A minibinder for brain fatty acid-binding protein, one replacement at a time

The target is brain fatty acid-binding protein, which carries fatty acids inside cells. Every verdict on binding here comes from a prediction, and the structures too are computed rather than measured.

Target sequence: MVEAFCATWKLTNSQNFDEYMKALGVGFATRQVGNVTKPTVIISQEGDKVVIRTLSTFKNTEISFQLGEEFDETTADDRNCKSVVSLDGDKLVHIQKWDGKETNFVREIKDGKMVMTLTFGDVVAVRHYEKA

Starting design: NNLSPEEREERREEIREHLAEFEPVMKNVRHMLPRKFREMLDVALNESESDEERDEAARELLEEMVLHRDEVPEEVFRQIKHLLQ

This is the structural model for those sequences.
């Protein structure tokens, strides 16, 4: 159920995120900011939609979608994606497609913490979030 | 990557000249910048980074400011006009 993800989450640990951003083509200055930024991620249900707000000193983003339904997403690094977010068992899977490329984020709840695995090609990053 | 010793020194000199032009004016306008651009500027001004990395950050910042021109006060652009060619 998506309700398990609905909370305010704060980044506490990050592994290999610089390599993930580099593979996406993110510029040096933006990567340095991203490497030290600890965003707050708010996941909520609003009517029949799921809303994910990512708040940081660098950038704020918000996406609103129905599970399983394609939507347009402009990412923090200015990619214009066709995206789908769906449940695969207990995992919240977010697929982004742009310019013939694809990346995905898999969110899981483990021991009351949210673990986000980001994959682009053979590059894998893991980011850990705790309830704020 | 395939640069001769002379070409590498010329490039280093160009970088030093660009940073010398960039840093004073950007420090002057820093307080006028939205937070996202200030954070990128601080990377470009960080002396712990190599000159090449700082120059890359400086060029990235200028490009981002132009791309998102409506987010930057016009007075900033008047002051940095010489950096934008």
């Amino acid at each position: 159920m998506v309700e398990a993800f609905c909370a305010t989450w704060k980044l506490t640990n990050s592994q290999n995120f610089d390599e993930y951003m580099k593979a996406l083509g993110v510029g040096f200055a933006t990567r340095q900011v991203g490497n030290v930024t600890k965003p707050t991620v708010i996941i909520s249900q609003e009517g029949d939609k799921v809303v994910i707000r990512t708040l940081s000193t660098f950038k704020n983003t918000e996406i609103s979608f129905q599970l399983g339904e394609e939507f347009d997403e402009t990412t923090a690094d200015d990619r214009n994606c066709k995206s789908v977010v769906s449940l695969d068992g207990d995992k919240l899977v977010h697929i982004q497609k742009w310019d013939g490329k694809e990346t995905n984020f898999v969110r899981e709840i483990k021991d009351g913490k949210m673990v986000m695995t980001l994959t682009f090609g053979d590059v894998v990053a893991v980011r850990h979030y705790e309830k704020a | 990557n395939n640069l001769s010793p002379e070409e590498r020194e010329e490039r280093r000199e160009e970088i030093r000249e660009h940073l010398a032009e960039f840093e004073p004016v950007m420090k002057n306008v820093r307080h006028m910048l939205p937070r996202k651009f200030r954070e990128m500027l601080d990377v470009a001004l960080n002396e712990s980074e190599s000159d090449e990395e700082r120059d890359e950050a400086a060029r990235e910042l200028l490009e981002e400011m132009v791309l998102h021109r409506d987010e930057v006060p016009e007075e900033v652009f008047r002051q940095i006009k010489h950096l934008l060619q």

The starting design has 85 residues and meets the target mainly through its second and third helices. On helix 2, Arg35, Lys36 and Glu39 lie against the target loop carrying Thr57 and Phe58, while Met40 and Val43 rest on the target helix that begins with Phe28 and Ala29. On helix 3, Glu60 hydrogen-bonds to the start of that target helix, and Glu64 sits near the target's Asp78. The binder's Glu49, Glu53 and Glu56 gather around target Phe28. This design is the first lead, and each step makes one replacement in the current lead.

1. Changing lysine 36 to glutamate, on binder helix 2, gives a far poorer predicted binder. The lysine rests against target Phe58, whereas the variant cannot be placed reliably on the target. The shorter, negatively charged side chain probably makes a worse partner for the aromatic ring. Lys36 stays.

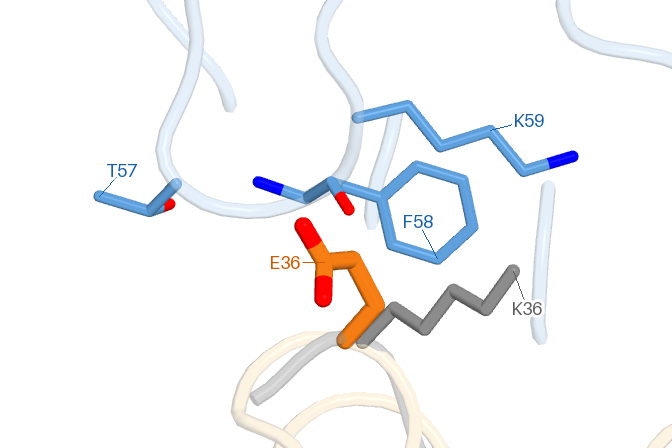
Lysine 36 to glutamate, overlaid on the earlier pose near target Thr57, Phe58 and Lys59, with the old side chain gray, the new one orange and target residues blue. Throughout, dashed lines are the polar contacts of just the one model drawn; the description keeps to bonds found in a majority of the models.

2. For glutamate 39 to methionine, also on helix 2, the predicted effect is positive. Both side chains touch target Val33 and Phe58, and methionine gives up a hydrogen bond to target Thr57. A flexible nonpolar chain seems to suit this greasy patch well enough to outweigh the lost bond. The variant becomes the current lead.

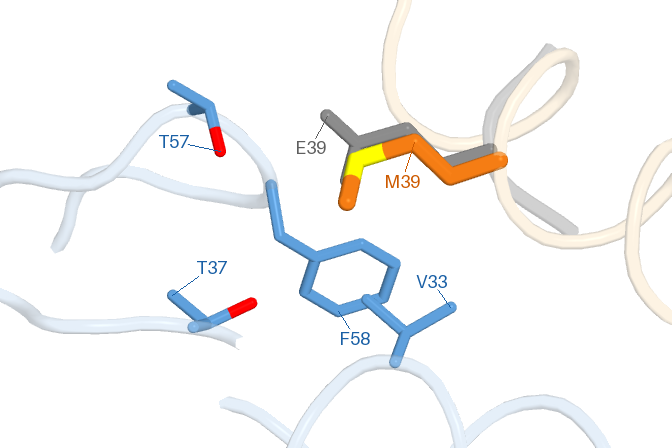
Glutamate 39 to methionine, with target Val33, Thr37, Thr57 and Phe58.

3. The replacement of glutamate 60 to phenylalanine, on helix 3, is expected to reduce affinity greatly. Glu60 hydrogen-bonds to the backbone of target Phe28, Ala29 and Thr30, and to the Thr30 side chain. The first turn of a helix has exposed NH groups that a carboxylate can cap. Phenylalanine cannot do this, which may be why the variant finds no dependable pose. Glu60 is kept.

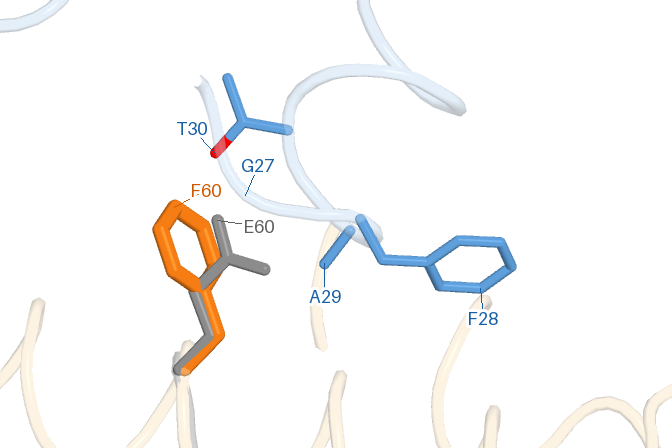
Glutamate 60 to phenylalanine, overlaid on the earlier pose beside target Gly27 through Thr30.

4. With glutamate 60 to valine, the design underperforms badly in silico. Its position on the target is again uncertain. Valine is small but equally unable to accept the hydrogen bonds, so bulk alone is unlikely to explain the previous step. The lead is unchanged.

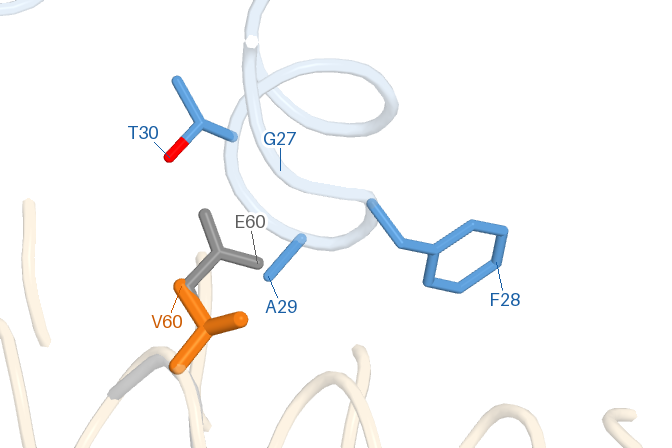
Glutamate 60 to valine, superimposed on the earlier pose with target Gly27 through Thr30.

5. Switching histidine 68 to arginine, in the loop after binder helix 3, yields a poorer predicted binder. The histidine's hydrogen bond to target Asp78 becomes a salt bridge, but the arginine also comes close to target Lys59. Repulsion between these positive charges may cost more than the bridge returns, and His68 remains.

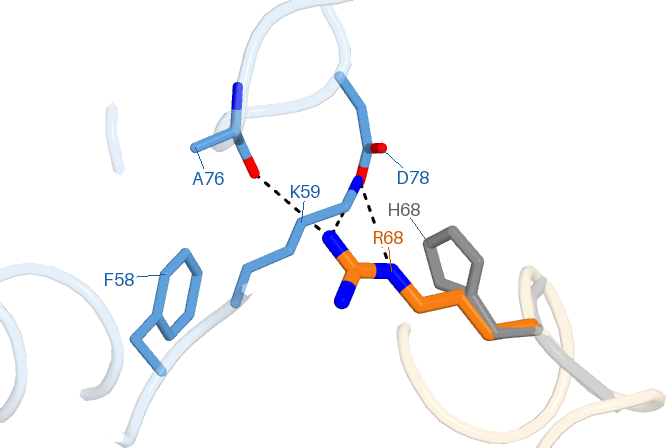
Histidine 68 to arginine, with target Phe58, Lys59, Ala76 and Asp78.

6. Back on helix 2, methionine 39 to asparagine has a negative predicted effect. Asparagine still touches target Val33 and adds a hydrogen bond to the backbone of target Thr57, but it loses Phe58. As in step 2, nonpolar packing appears to be worth more here than a polar bond. Met39 is retained.

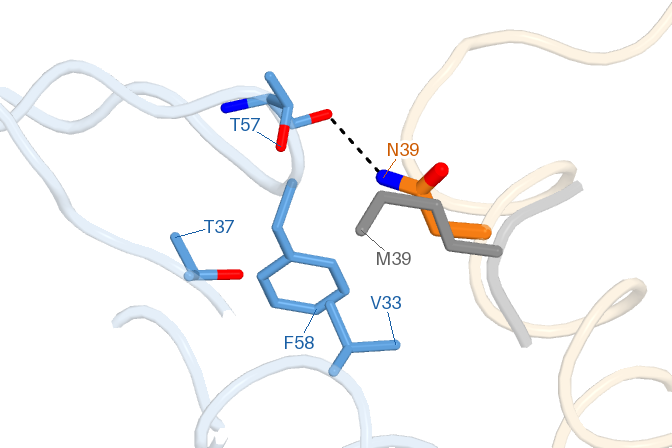
Methionine 39 to asparagine, near target Val33, Thr57 and Phe58.

7. Taking methionine 39 to phenylalanine is expected to reduce affinity sharply. The ring keeps target Val33 and Phe58 and also reaches Gln32 and Val36. Elsewhere, binder Glu56 gains a hydrogen bond to the target's Phe28 backbone, and binder Leu67 meets target Asp78. These added contacts do not explain the loss, and the lead keeps its methionine.

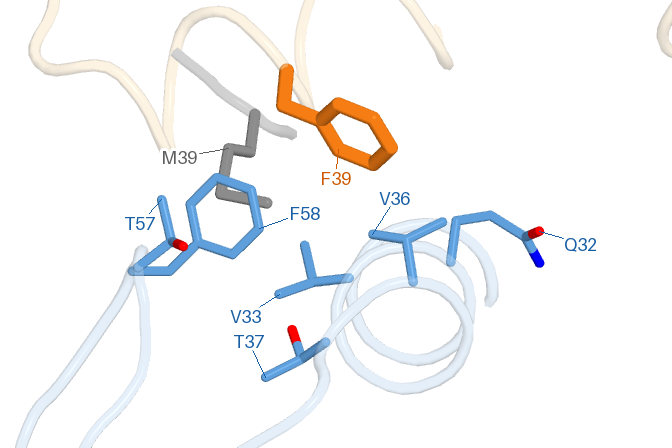
Methionine 39 to phenylalanine, among target Gln32, Val33, Val36 and Phe58.

8. On helix 3, glutamate 56 to asparagine makes a much poorer predicted binder. The glutamate lies against target Phe28, while the shorter asparagine holds no consistent contact with the target. Lost reach or lost charge could contribute, though one contact is a thin explanation for so large a drop. Glu56 stays.

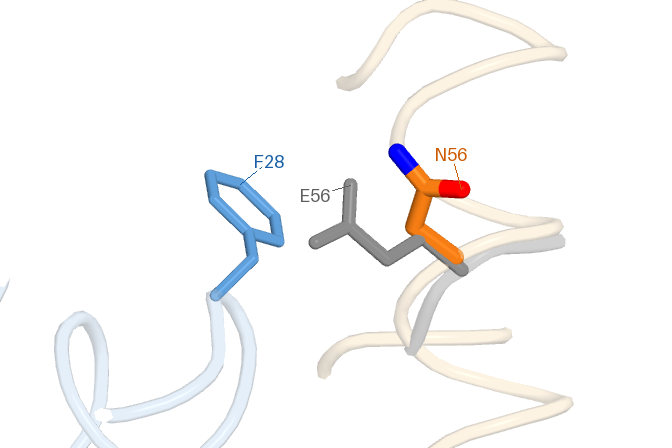
Glutamate 56 to asparagine, beside target Phe28.

9. The predicted effect of glutamate 60 to serine is strongly negative. No convincing binding arrangement emerges. Serine can form hydrogen bonds, but one short hydroxyl probably cannot span the groups that glutamate engages on target Phe28, Ala29 and Thr30. The replacement is dropped.

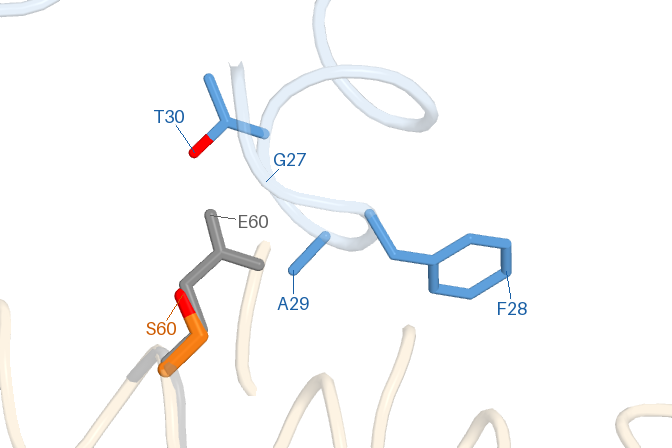
Glutamate 60 to serine, overlaid on the earlier pose next to target Gly27 through Thr30.

10. A variant changing methionine 39 to tryptophan underperforms in silico by a wide margin. Where methionine fits against target Val33 and Phe58, tryptophan leaves the binder without a reliable pose. Together with step 7, this suggests that the site accommodates a flexible chain better than a rigid ring. The current lead stands.

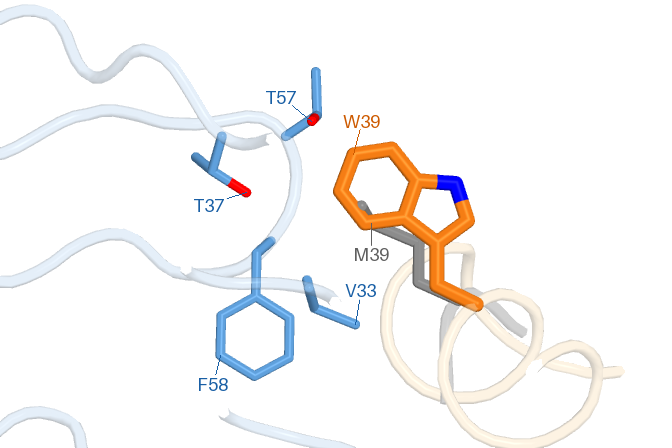
Methionine 39 to tryptophan, with target Val33, Thr37, Thr57 and Phe58.

11. Converting valine 43 to serine, on helix 2, is expected to reduce affinity substantially. Valine touches target Phe28, Ala29 and Gln32, and serine keeps only Gln32. The binder's Glu49 and Glu56 also lose contact with Phe28, so the valine may help seat this whole region. It stays in the lead.

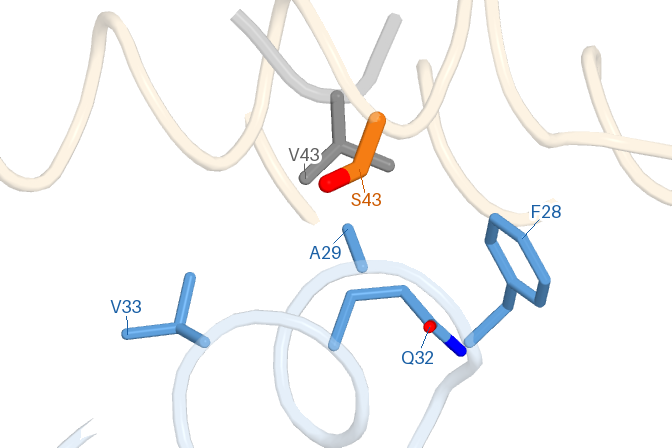
Valine 43 to serine, facing target Phe28, Ala29, Gln32 and Val33.

12. Predicted binding is about the same after changing arginine 35 to leucine on helix 2. Either side chain leans on target Thr57, which suggests that this contact does not need the charge. With no clear gain, Arg35 is kept.

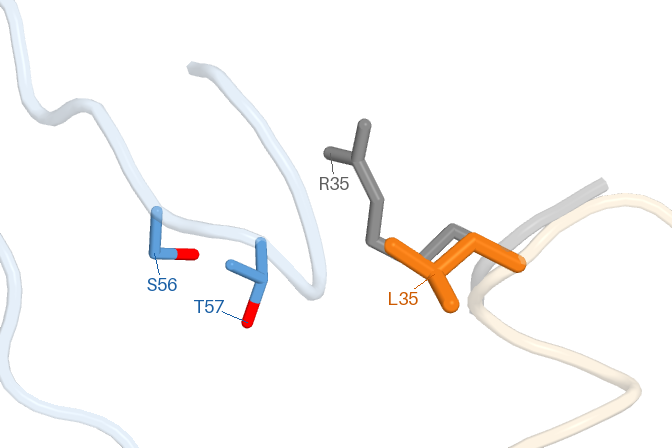
Arginine 35 to leucine, beside target Ser56 and Thr57.

13. With methionine 40 to serine, on helix 2, the design is a far poorer predicted binder. In the current lead, Met40 spans target Ala29 and Phe58, linking the helix and the loop. The serine variant has no well-defined placement, plausibly because a small polar group cannot fill that nonpolar gap. Met40 remains.

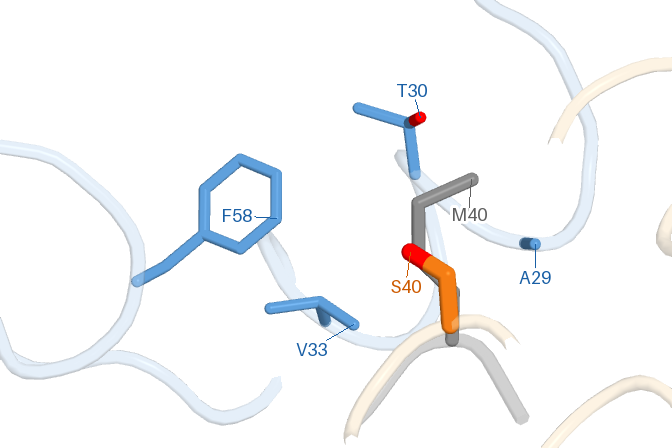
Methionine 40 to serine, with target Ala29, Thr30, Val33 and Phe58.

14. The variant taking lysine 36 to arginine outperforms the current lead in silico. Arginine keeps the contact with target Phe58 and adds packing against target Lys59, whose like charge is near in both designs. Its broad, flat guanidinium group may offer more surface to this loop. Arg36 is carried forward with Met39.

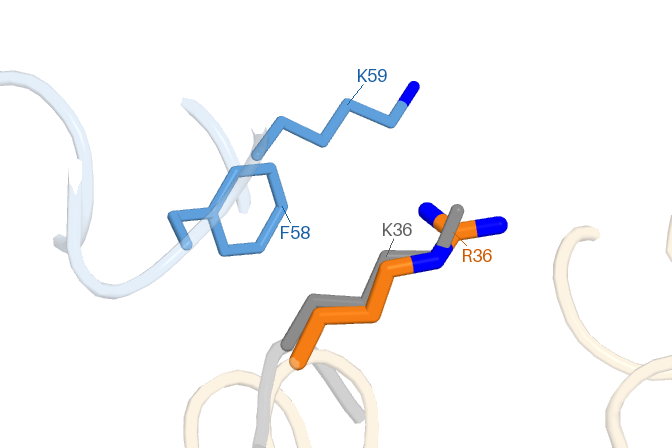
Lysine 36 to arginine, against target Phe58 and Lys59.

15. On helix 3, glutamate 64 to lysine is expected to enhance affinity. The glutamate holds a negative charge close to target Asp78, whereas lysine forms a salt bridge with it. Turning repulsion into attraction is the likely benefit, and unlike step 5 it brings no close approach to target Lys59. Lys64 joins the lead.

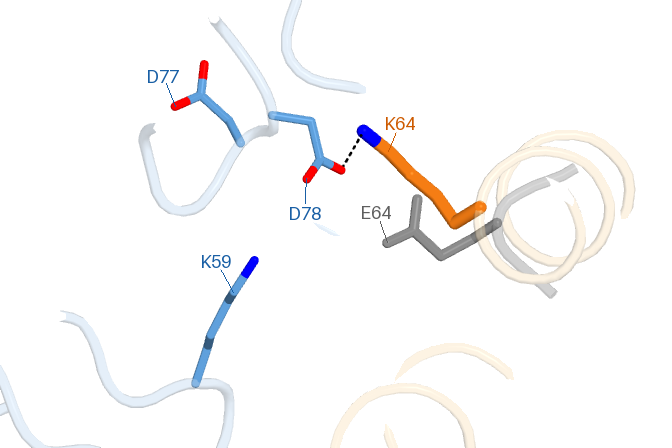
Glutamate 64 to lysine, with target Lys59, Asp77 and Asp78.

16. Shortening glutamate 60 to aspartate has a large negative predicted effect. Aspartate keeps the charge and the hydrogen bonds to target Ala29 and Thr30, but misses the backbone of Phe28. A new bond from binder Lys64 to the backbone of target Asp77 does not make up the difference. The helix cap seems to need glutamate's full reach, and Glu60 is retained.

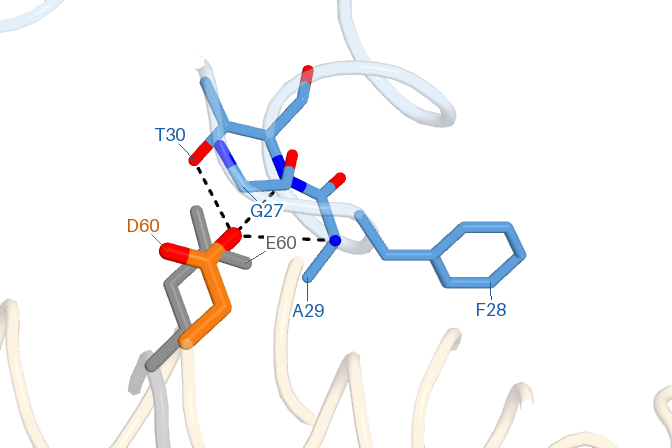
Glutamate 60 to aspartate, beside target Gly27 through Thr30.

17. For glutamate 56 to methionine, the predicted effect is roughly neutral. Methionine only grazes target Phe28, against which the glutamate rests. Neither the charge nor close packing therefore seems essential, and the contacts leave the asparagine result in step 8 unexplained. One possibility is that glutamate and methionine both favor a helix more than asparagine does. The lead keeps Glu56.

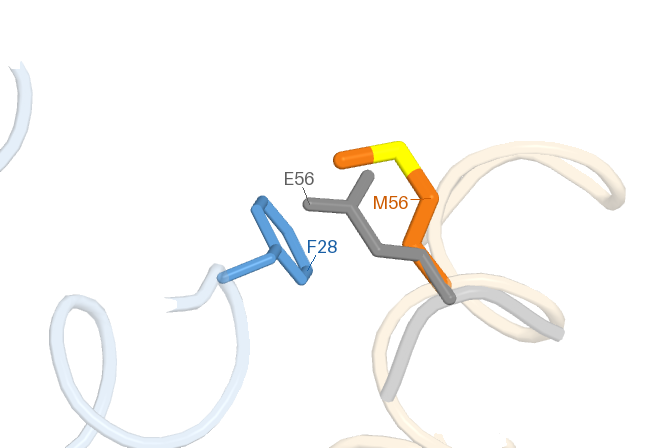
Glutamate 56 to methionine, near target Phe28.

The best design is the lead from step 15, which combines glutamate 39 to methionine, lysine 36 to arginine and glutamate 64 to lysine. It is a far better predicted binder than the start, and its interface is modelled with confidence.

Final design: NNLSPEEREERREEIREHLAEFEPVMKNVRHMLPRRFRMMLDVALNESESDEERDEAARELLEKMVLHRDEVPEEVFRQIKHLLQ

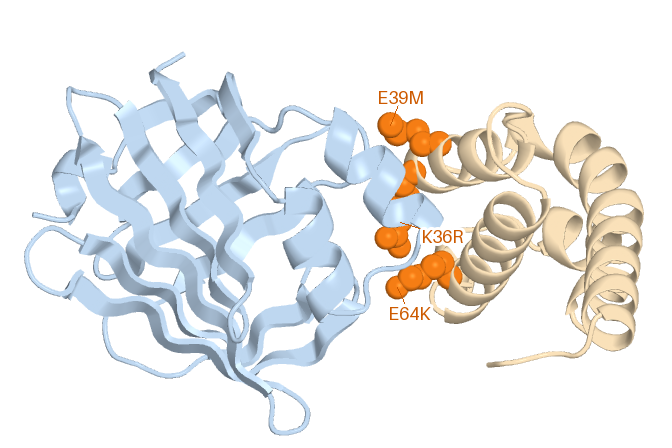
The final complex, with the target pale blue, the binder pale orange and the binder's Arg36, Met39 and Lys64 as orange spheres.

The predictions favor a binder that caps the target helix at Phe28 through Thr30 with a glutamate at position 60, where phenylalanine, valine, serine and even aspartate all fare much worse. They also favor a nonpolar face of Met39, Met40 and Val43 over the target's Phe28, Ala29, Val33 and Phe58. At the edges, they prefer arginine at binder position 36 against the target's Phe58 loop, and lysine at 64 and histidine at 68 beside target Asp78.

The binder choices to avoid, by the same predictions, are aromatic or polar side chains at 39, serine at 40 or 43, glutamate at 36 or 64, asparagine at 56 and arginine at 68. There is some freedom at position 35, which tolerates leucine, and at position 56, which tolerates methionine.